Nanobody design against an ADP-ribosyltransferase exoenzyme

The target is an ADP-ribosyltransferase exoenzyme from Methanimicrococcus blatticola, or possibly one domain of it. Its site consists mostly of strands, bordered by loops and a stretch of helix. The binder is a 113-residue nanobody.

Target sequence: MIDSAIEKSHVNVEQNIYRAVQDDDWLLEKYVGGIFCEKAFGSYSLKIENAMSYINPENPIIFRRLLNKNTKALYLDKSEYEILLPRNIENEIITIETVKILDYKTKMYTIEDKRVKK

Starting binder: QVQLQESGGGLVQPGGSLRLSCAASGTDLSRYLVGWYRQAPGKERELVASIETDGIPIYAESVEGRFTISRDNVKNTLYLQMNSLKPEDTAMYYCRDFQHNSWGQGTQVTVSS

Predicted structure:
């Protein structure tokens, strides 16, 4: 099953990964230090350009996270640089920034798995 | 061991320009996530600009259209071109290598008449 495959896999290299989200109304704690759970499997891209292709252009929002060595993850598609994270990750919001990415004024949440704090 | 050295800061009038440099050793800036942060007195460090591993630049909204991040892979040096400087840009500017969570010692930028 996908859960078991993810638990037996991990990445060997630190890098940032990215995911477009359609809105952030579901986040109850929209501040630095806020906590939220990603209950479903998180499909992230290793390239920000790929993630940006899925944004809502009227409300661009990106989750950025540092993927640490030994993070449990499963590579899904090497040609699209996609990686799957385990479900039920409890995240902490590290920063919330309005940034320009590829000509889009984008709200970027930098998030971290609460259990993997440095 | 990663070492990052910022330079190019100084005192400049509003509307002026500066170019910051960050020379790196012990890391390869062409391969890793790198960027510029700044810290004004009494404030926390904030992202100014970063260049992602695929070469895509990201800018804070407050500097968009005025600052340009770039890197020279031959010199292993990260740059920040700062145009149309405002007093609000006054801060200590730091270079960061995200891969190694490494920071430089910073270079001061002061925008004042």
């Amino acid at each position: 099953m996908i859960d078991s495959a993810i638990e037996k896999s991990h990445v060997n290299v630190e890098q940032n990964i990215y995911r477009a989200v359609q809105d952030d109304d579901w986040l109850l704690e929209k501040y630095v230090g806020g906590i939220f759970c990603e209950k479903a499997f998180g499909s992230y891209s290793l390239k920000i350009e790929n993630a940006m292709s899925y944004i809502n252009p009227e409300n661009p929002i990106i989750f950025r996270r540092l993927l640490n060595k030994n993070t449990k993850a499963l590579y899904l598609d090497k040609s699209e640089y996609e990686i799957l994270l385990p479900r039920n990750i409890e995240n902490e919001i590290i920063t919330i920034e309005t940034v320009k990415i590829l000509d889009y004024k984008t709200k970027m949440y930098t998030i971290e798995d609460k259990r993997v704090k440095k | 061991q990663v070492q990052l050295q910022e330079s190019g800061g100084g005192l400049v009038q509003p509307g002026g320009s500066l170019r910051l440099s960050c020379a790196a050793s012990g890391t390869d800036l062409s391969r890793y996530l790198v960027g510029w942060y700044r810290q004004a007195p009494g404030k926390e460090r904030e992202l100014v600009a970063s260049i992602e591993t695929d070469g895509i630049p990201i800018y804070a909204e407050s500097v968009e259209g005025r600052f340009t991040i770039s890197r020279d892979n031959v010199k292993n040096t990260l740059y920040l071109q700062m145009n149309s400087l405002k007093p609000e840009d006054t801060a200590m500017y730091y270079c960061r290598d995200f891969q190694h969570n490494s920071w430089g010692q910073g270079t001061q930028v002061t925008v004042s008449s």

All structures and effects on binding here are a model's predictions, and none is measured. Numbering runs sequentially along each chain rather than following an antibody scheme. Every edit is to the binder, and each round is compared with the template, the best design so far.

Round 1. Problem: D54P replaces a CDR2 aspartate that touches target K47, hydrogen-bonds to the I48 backbone and lies near the like-charged E49. Does it give better predicted affinity than the starting template has? Solution: No, about equal affinity, so the template stays. Proline only grazes K47 and E49. Relief of charge repulsion may offset the lost hydrogen bond.

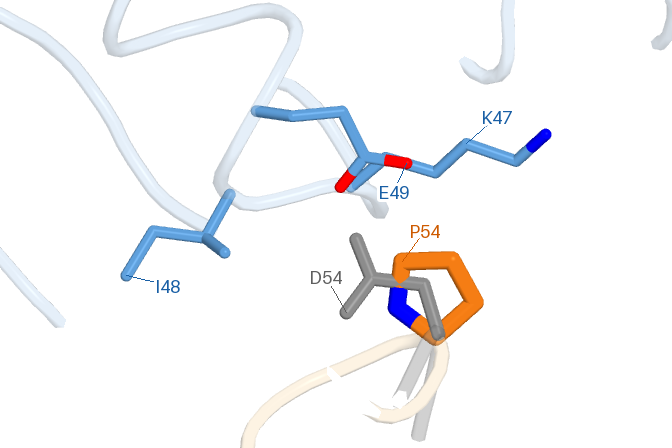
D54P near target K47, I48 and E49, with the old side chain gray, the new one orange and target residues blue. Dashes in these pictures mark polar contacts in a single prediction; the text goes by what most predictions agree on, which may be fewer bonds.

Round 2. Problem: I56V shortens a CDR2 side chain resting on target I48 and L102, while F98V changes a CDR3 residue with no steady contact. Can this variant out-bind the template in the model? Solution: Yes, it can, and it becomes the template. V56 keeps I48, V98 brushes L66, and binder T53 gains contacts with Q15 and the N16 backbone. Smaller side chains may let the loops settle differently, but neither edit is tested alone.

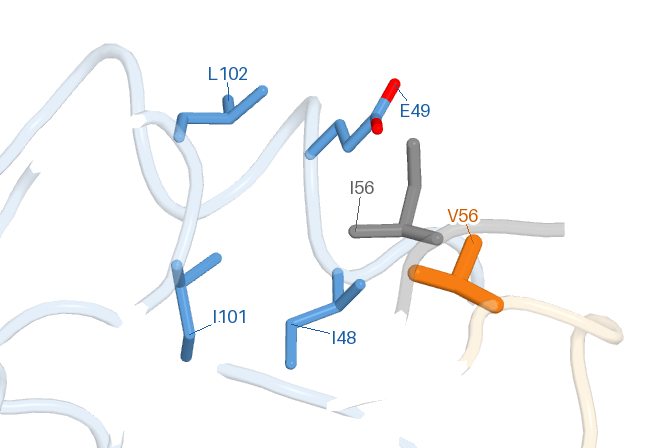
I56V beside target I48, E49, I101 and L102.

Round 3. Problem: L33W, D54N, Y59S and Q99Y come together. L33 in CDR1 touches target R64, and D54 meets K47 and I48. Y59 in CDR2 pairs backbones with K100, and Q99 in CDR3 bonds to the L67 backbone. Do these edits compromise predicted recognition? Solution: No, recognition improves, and all four enter the template. W33 spreads across N16, R64, R65, L66 and T110. N54 hydrogen-bonds to E49, S59 keeps the backbone pairing, and Y99 lies against L66 while bonding to N68. Broader aromatic packing and a neutral partner for E49 plausibly both help.

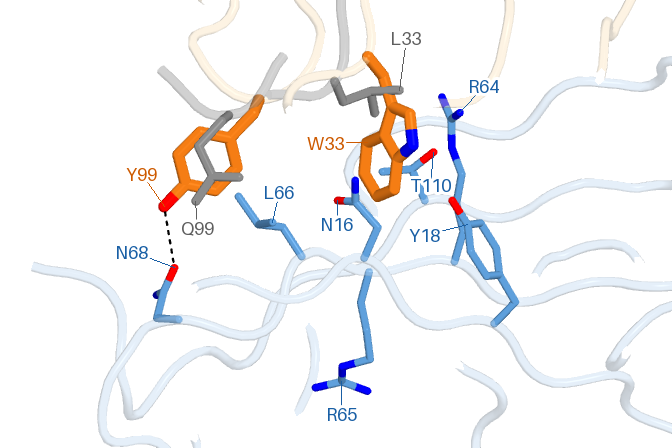
L33W and Q99Y among target N16, R64, R65, L66, N68 and T110.

Round 4. Problem: R31N removes a CDR1 arginine that forms a salt bridge with target E14 and a backbone hydrogen bond with N16. V56L enlarges the valine now touching I48 and L102. Determine whether the variant retains, exceeds or falls short of the template's predicted binding. Solution: It falls far short, and the template stays. The model cannot place the binder with confidence. The lost charge, leucine's different shape or both could be responsible.

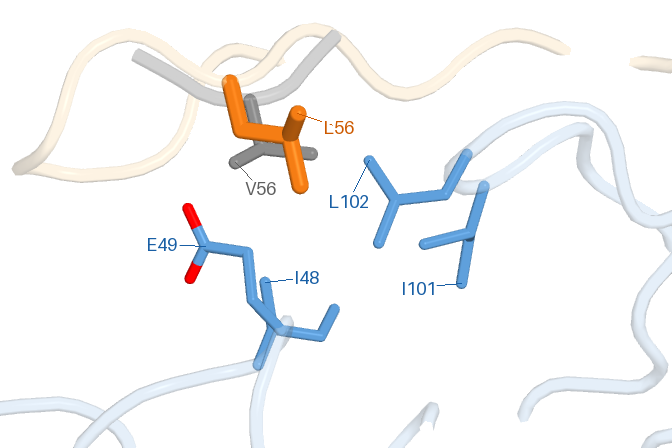
V56L overlaid near target I48, E49, I101 and L102.

Round 5. Problem: R31S, P57Q, I58L and Y99F are combined. R31 pairs with target E14. In CDR2, P57 grazes K100 and I58 rests on V99, I101 and M108, while Y99 meets L66 and N68. Would this be a step backward? Solution: Yes, predicted binding worsens greatly, and the template is kept. S31 hardly reaches E14, and Q57 still grazes K100. L58 adds I48, while F99 touches R65, L66 and T110 but lacks the hydroxyl to bond with N68. The added packing apparently cannot replace the lost polar contacts.

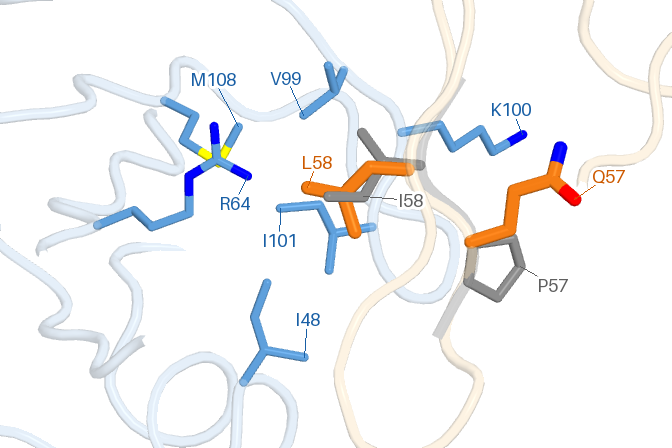
I58L and P57Q near target I48, V99, K100, I101 and M108.

Round 6. Problem: S59W puts a large ring where serine pairs backbones with target K100. Does it give better predicted affinity than the template has? Solution: No, about equal affinity, and S59 stays. The backbone bond persists, though binder Y32 loses its packing against E14. A main-chain contact probably depends little on the side chain.

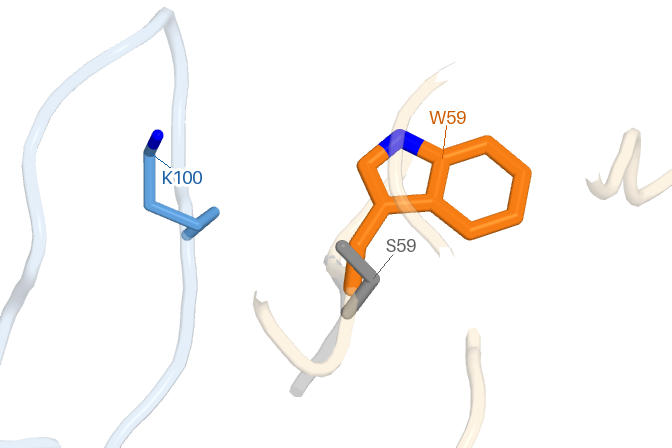
S59W beside target K100.

Round 7. Problem: E52L replaces a CDR2 glutamate that forms a salt bridge with target R64, hydrogen-bonds to Y18 and touches I48. S59R changes the backbone partner of K100. Can this variant out-bind the template in the model? Solution: No, it falls far short and is dropped. No reliable complex emerges. Leucine can make neither of glutamate's polar bonds, which is the likelier cause, though an arginine near K100 may contribute.

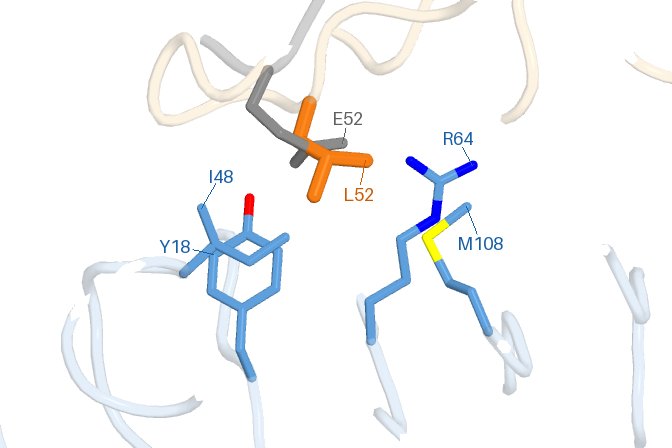
E52L on the template's pose, near target Y18, I48, R64 and M108.

Round 8. Problem: W33L, V56L, S59Y and Y99R arrive together. W33 spans target N16, R64 to L66 and T110, and V56 touches I48 and L102. S59 pairs with K100, and Y99 meets L66 and N68. Is predicted recognition compromised? Solution: Yes, severely, and the template stands. L33 reaches only R64, L56 just skims I48, and Y59 keeps the backbone bond. R99 hydrogen-bonds to Q15, N16, L67 and N68, but binder R31 loses its bonds to E14 and N16. The new bonds seem a poor exchange for the weakened CDR1 grip.

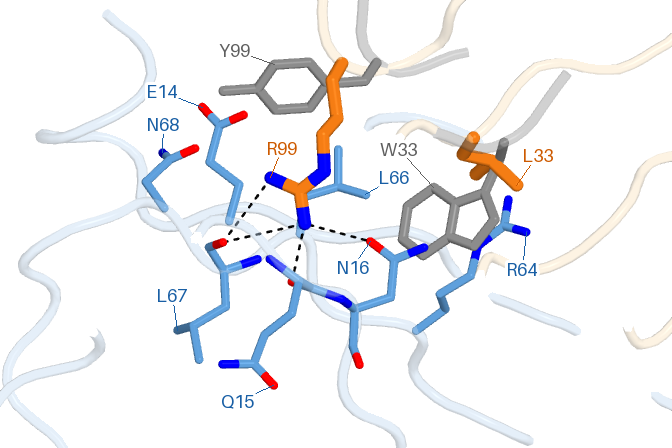
Y99R and W33L near target E14, N16, R64, L66 and N68.

Round 9. Problem: W33L alone removes the ring covering target N16, R64, R65, L66 and T110. Determine whether the variant retains, exceeds or falls short of the template's predicted binding. Solution: It falls short, so W33 stays. Leucine keeps only N16 and R64. Binder Y99 picks up N16, T110 and the L66 backbone, while R31 and T53 lose their bonds to N16. Tryptophan's breadth probably both covers the strands and steadies neighboring contacts.

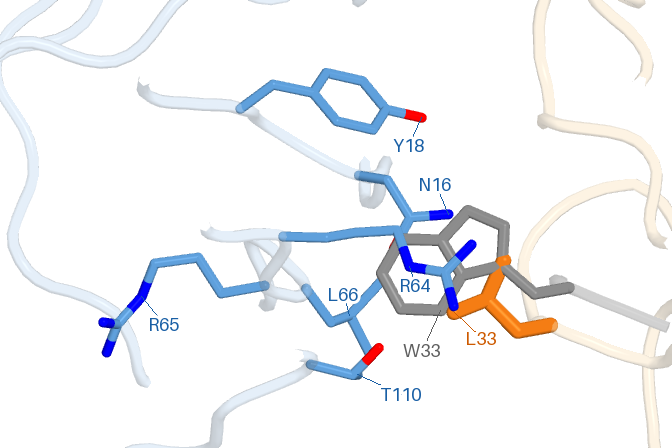
W33L facing target N16, R64, R65, L66 and T110.

Round 10. Problem: R31F, Y32R, S59T and Y99Q are combined. R31 and its CDR1 neighbor Y32 both bond to target E14, and Y32 also touches L66. S59 pairs with K100, and Y99 meets L66 and N68. Would this be a step backward? Solution: Yes, predicted binding is far worse, and none is kept. F31 and R32 have no steady partners, Q99 only brushes E14, and binder W33 loses R65, L66 and T110. T59 still holds K100, and framework E61 gains T98. The CDR1 side of the interface appears to peel away.

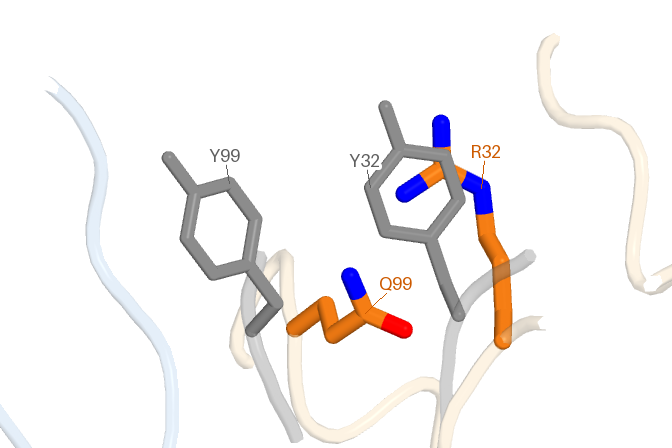
Y99Q and Y32R, with the template laid onto the variant's pose and no target residue close enough to draw.

Round 11. Problem: V56L and I58F enlarge side chains resting on target I48 and L102, and on V99, I101 and M108, respectively. S59I changes the partner of K100, and Y99F alters the residue meeting L66 and N68. Do these edits give better predicted affinity? Solution: No, much poorer affinity, and the template is unchanged. The binder's placement becomes uncertain. Crowding at the hydrophobic patch is plausible, but four edits leave the cause open.

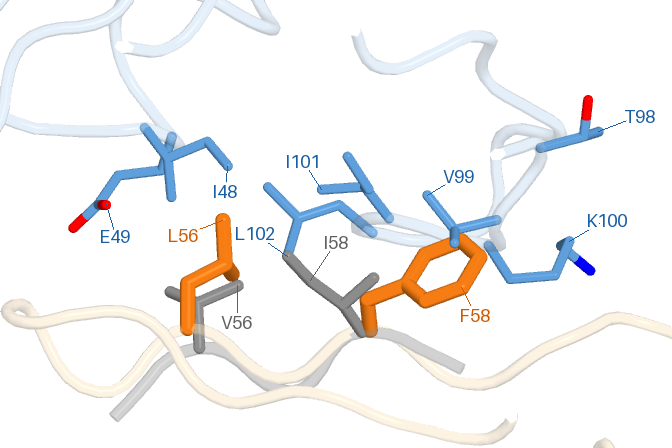
I58F and V56L on the template's pose, near target I48, V99, I101 and L102.

Round 12. Problem: E52W swaps in an aromatic ring for the glutamate that meets target Y18, I48 and R64. Can this variant out-bind the template in the model? Solution: No, it falls far short, so E52 stays. The model finds no convincing arrangement. Both uncharged replacements now accompany large losses, suggesting that the carboxylate matters, although tryptophan may also be too bulky.

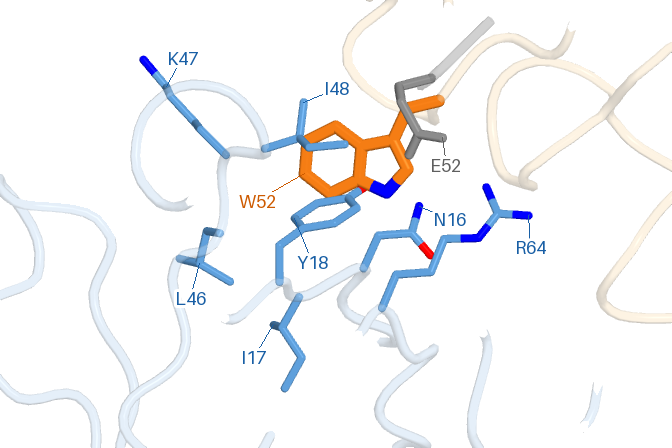
E52W on the template's pose, near target N16, Y18, I48 and R64.

Round 13. Problem: I58D puts an acid in place of the isoleucine lying on target V99, I101 and M108. Does it compromise predicted recognition? Solution: Yes, severely, and I58 is retained. No dependable docking remains. Burying a charge against three nonpolar side chains would mean shedding water without gaining a partner, which likely explains the loss.

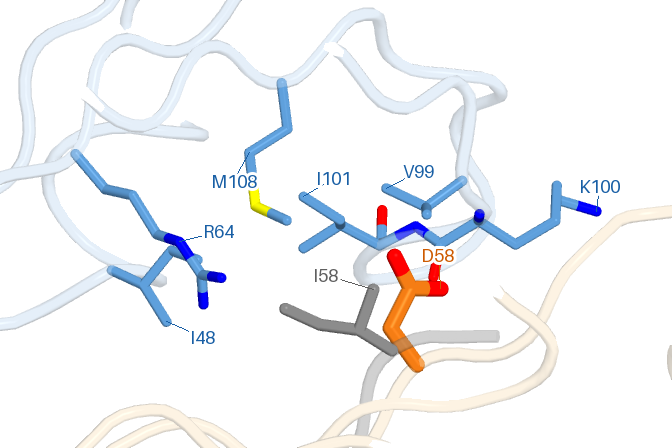
I58D on the template's pose, near target V99, I101 and M108.

Round 14. Problem: S30D adds a negative charge at a CDR1 position with no steady target contact. Determine whether the variant retains, exceeds or falls short of the template's predicted binding. Solution: It exceeds it and becomes the template. D30 only brushes target N16. Binder E61 gains packing against K100, while W33 loses N16. These small shifts do not explain the gain.

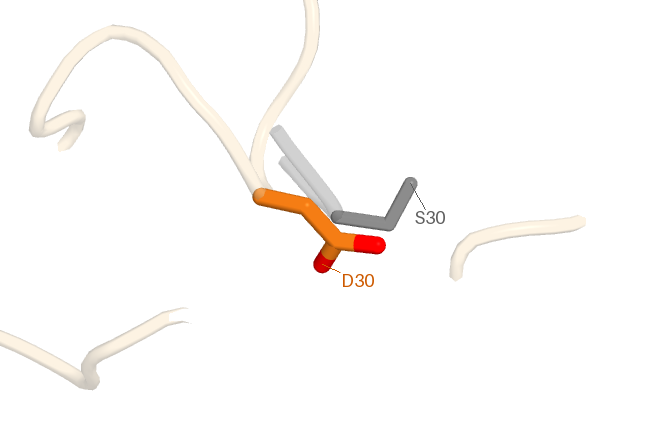
S30D, with no target residue close enough to draw.

Round 15. Problem: T53R replaces a CDR2 threonine that hydrogen-bonds to target N16. Would it be a step backward? Solution: No, the prediction is more like standing still, and T53 stays. Arginine skims E14 and Q15 without forming a salt bridge, and binder W33 regains N16. The threonine's bond appears dispensable here.

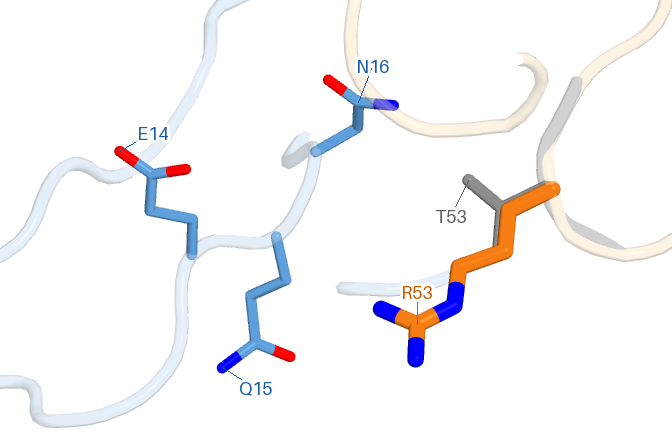
T53R near target E14, Q15 and N16.

Round 16. Problem: R31K, Y32W, T53L and I58P come together. R31 and Y32 both engage target E14 and L66, R31 and T53 bond to N16, and I58 rests on V99, I101 and M108. Does the variant have better predicted affinity than the template? Solution: No, far poorer affinity, and it is set aside. The model settles on no trustworthy complex. Proline could distort the backbone beside the K100 pairing, but the other edits may matter as much.

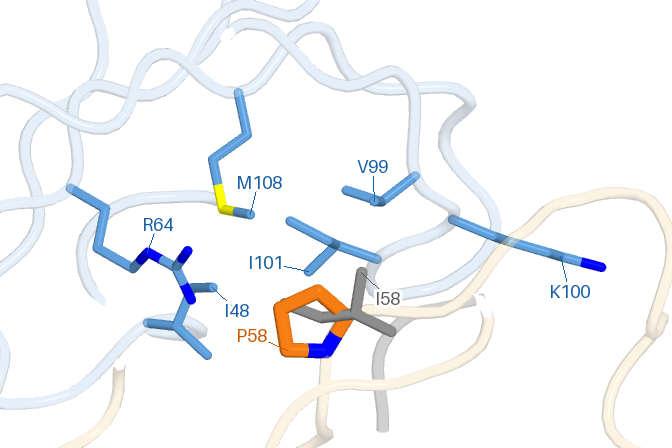
I58P overlaid near target V99, K100, I101 and M108.

Round 17. Problem: W33L is made on the template carrying D30, where the ring touches target R64, R65, L66 and T110. Can this variant out-bind the template in the model? Solution: No, it falls far short, and W33 remains. Leucine reaches just N16 and R64. Binder Y99 again gains N16, T110 and the L66 backbone, this time losing N68 and K118. The repeated result supports a need for broad coverage at position 33.

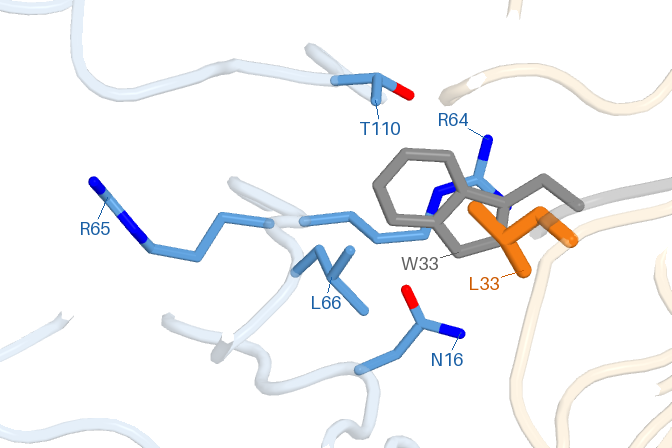
W33L beside target N16, R64, R65, L66 and T110.

Round 18. Problem: S50F, N54S, P57L and I58V all alter CDR2. S50 grazes target R64, N54 bonds to E49, P57 grazes K100, and I58 lies on V99, I101 and M108. Do they compromise predicted recognition? Solution: Yes, recognition is compromised, and the template stays. S54 and V58 keep the same partners, F50 and L57 make only glancing contacts, and binder T53 loses N16. The contacts give no clear cause.

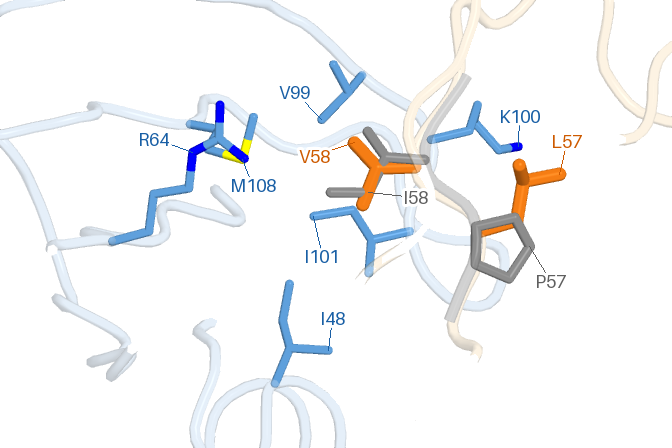
I58V and P57L near target V99, K100, I101 and M108.

The best design comes from round 14 and carries S30D, L33W, D54N, I56V, Y59S, F98V and Q99Y. Its predicted binding is far better than the starting binder's, and its interface is modelled with confidence.

Final binder: QVQLQESGGGLVQPGGSLRLSCAASGTDLDRYWVGWYRQAPGKERELVASIETNGVPISAESVEGRFTISRDNVKNTLYLQMNSLKPEDTAMYYCRDVYHNSWGQGTQVTVSS

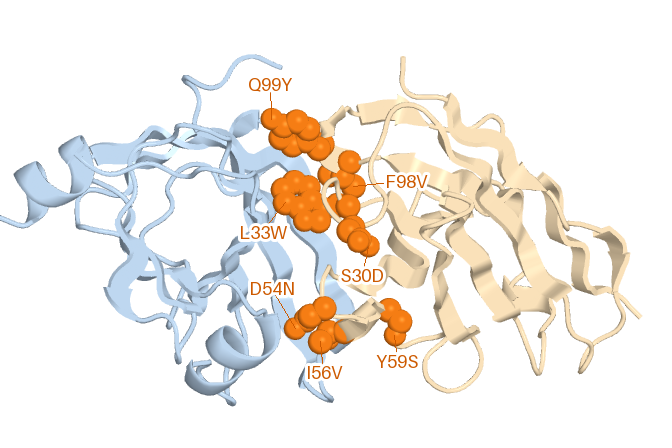
The final complex, with the target pale blue, the binder pale orange and the side chains that differ from the start as orange spheres.

The predictions favor three features, each supported by single edits. These are a broad tryptophan at binder position 33 over target R64 to L66 and T110, a glutamate at 52 facing R64 and Y18, and a nonpolar isoleucine at 58 on V99, I101 and M108. Aspartate at 30 also helps, for unclear reasons.

With less certainty, because the edits come in groups, they favor R31 and Y32 against target E14 and L66, neutral N54 beside E49, compact V56 against I48 and L102, and Y99 bridging L66 and N68. The binder's framework adds contacts that no round tests: Y37 and L47 meet target E97, while E61 and E64 form salt bridges with K105 and K100, respectively. Position 59 binds through its backbone and accepts serine or tryptophan, and 53 tolerates arginine.

The predictions argue against shrinking W33, making 52 hydrophobic or placing an acid at 58. Replacing R31 or putting leucine at 56 also calls for caution, since every variant that does so is predicted to bind far worse, although neither change is tested alone.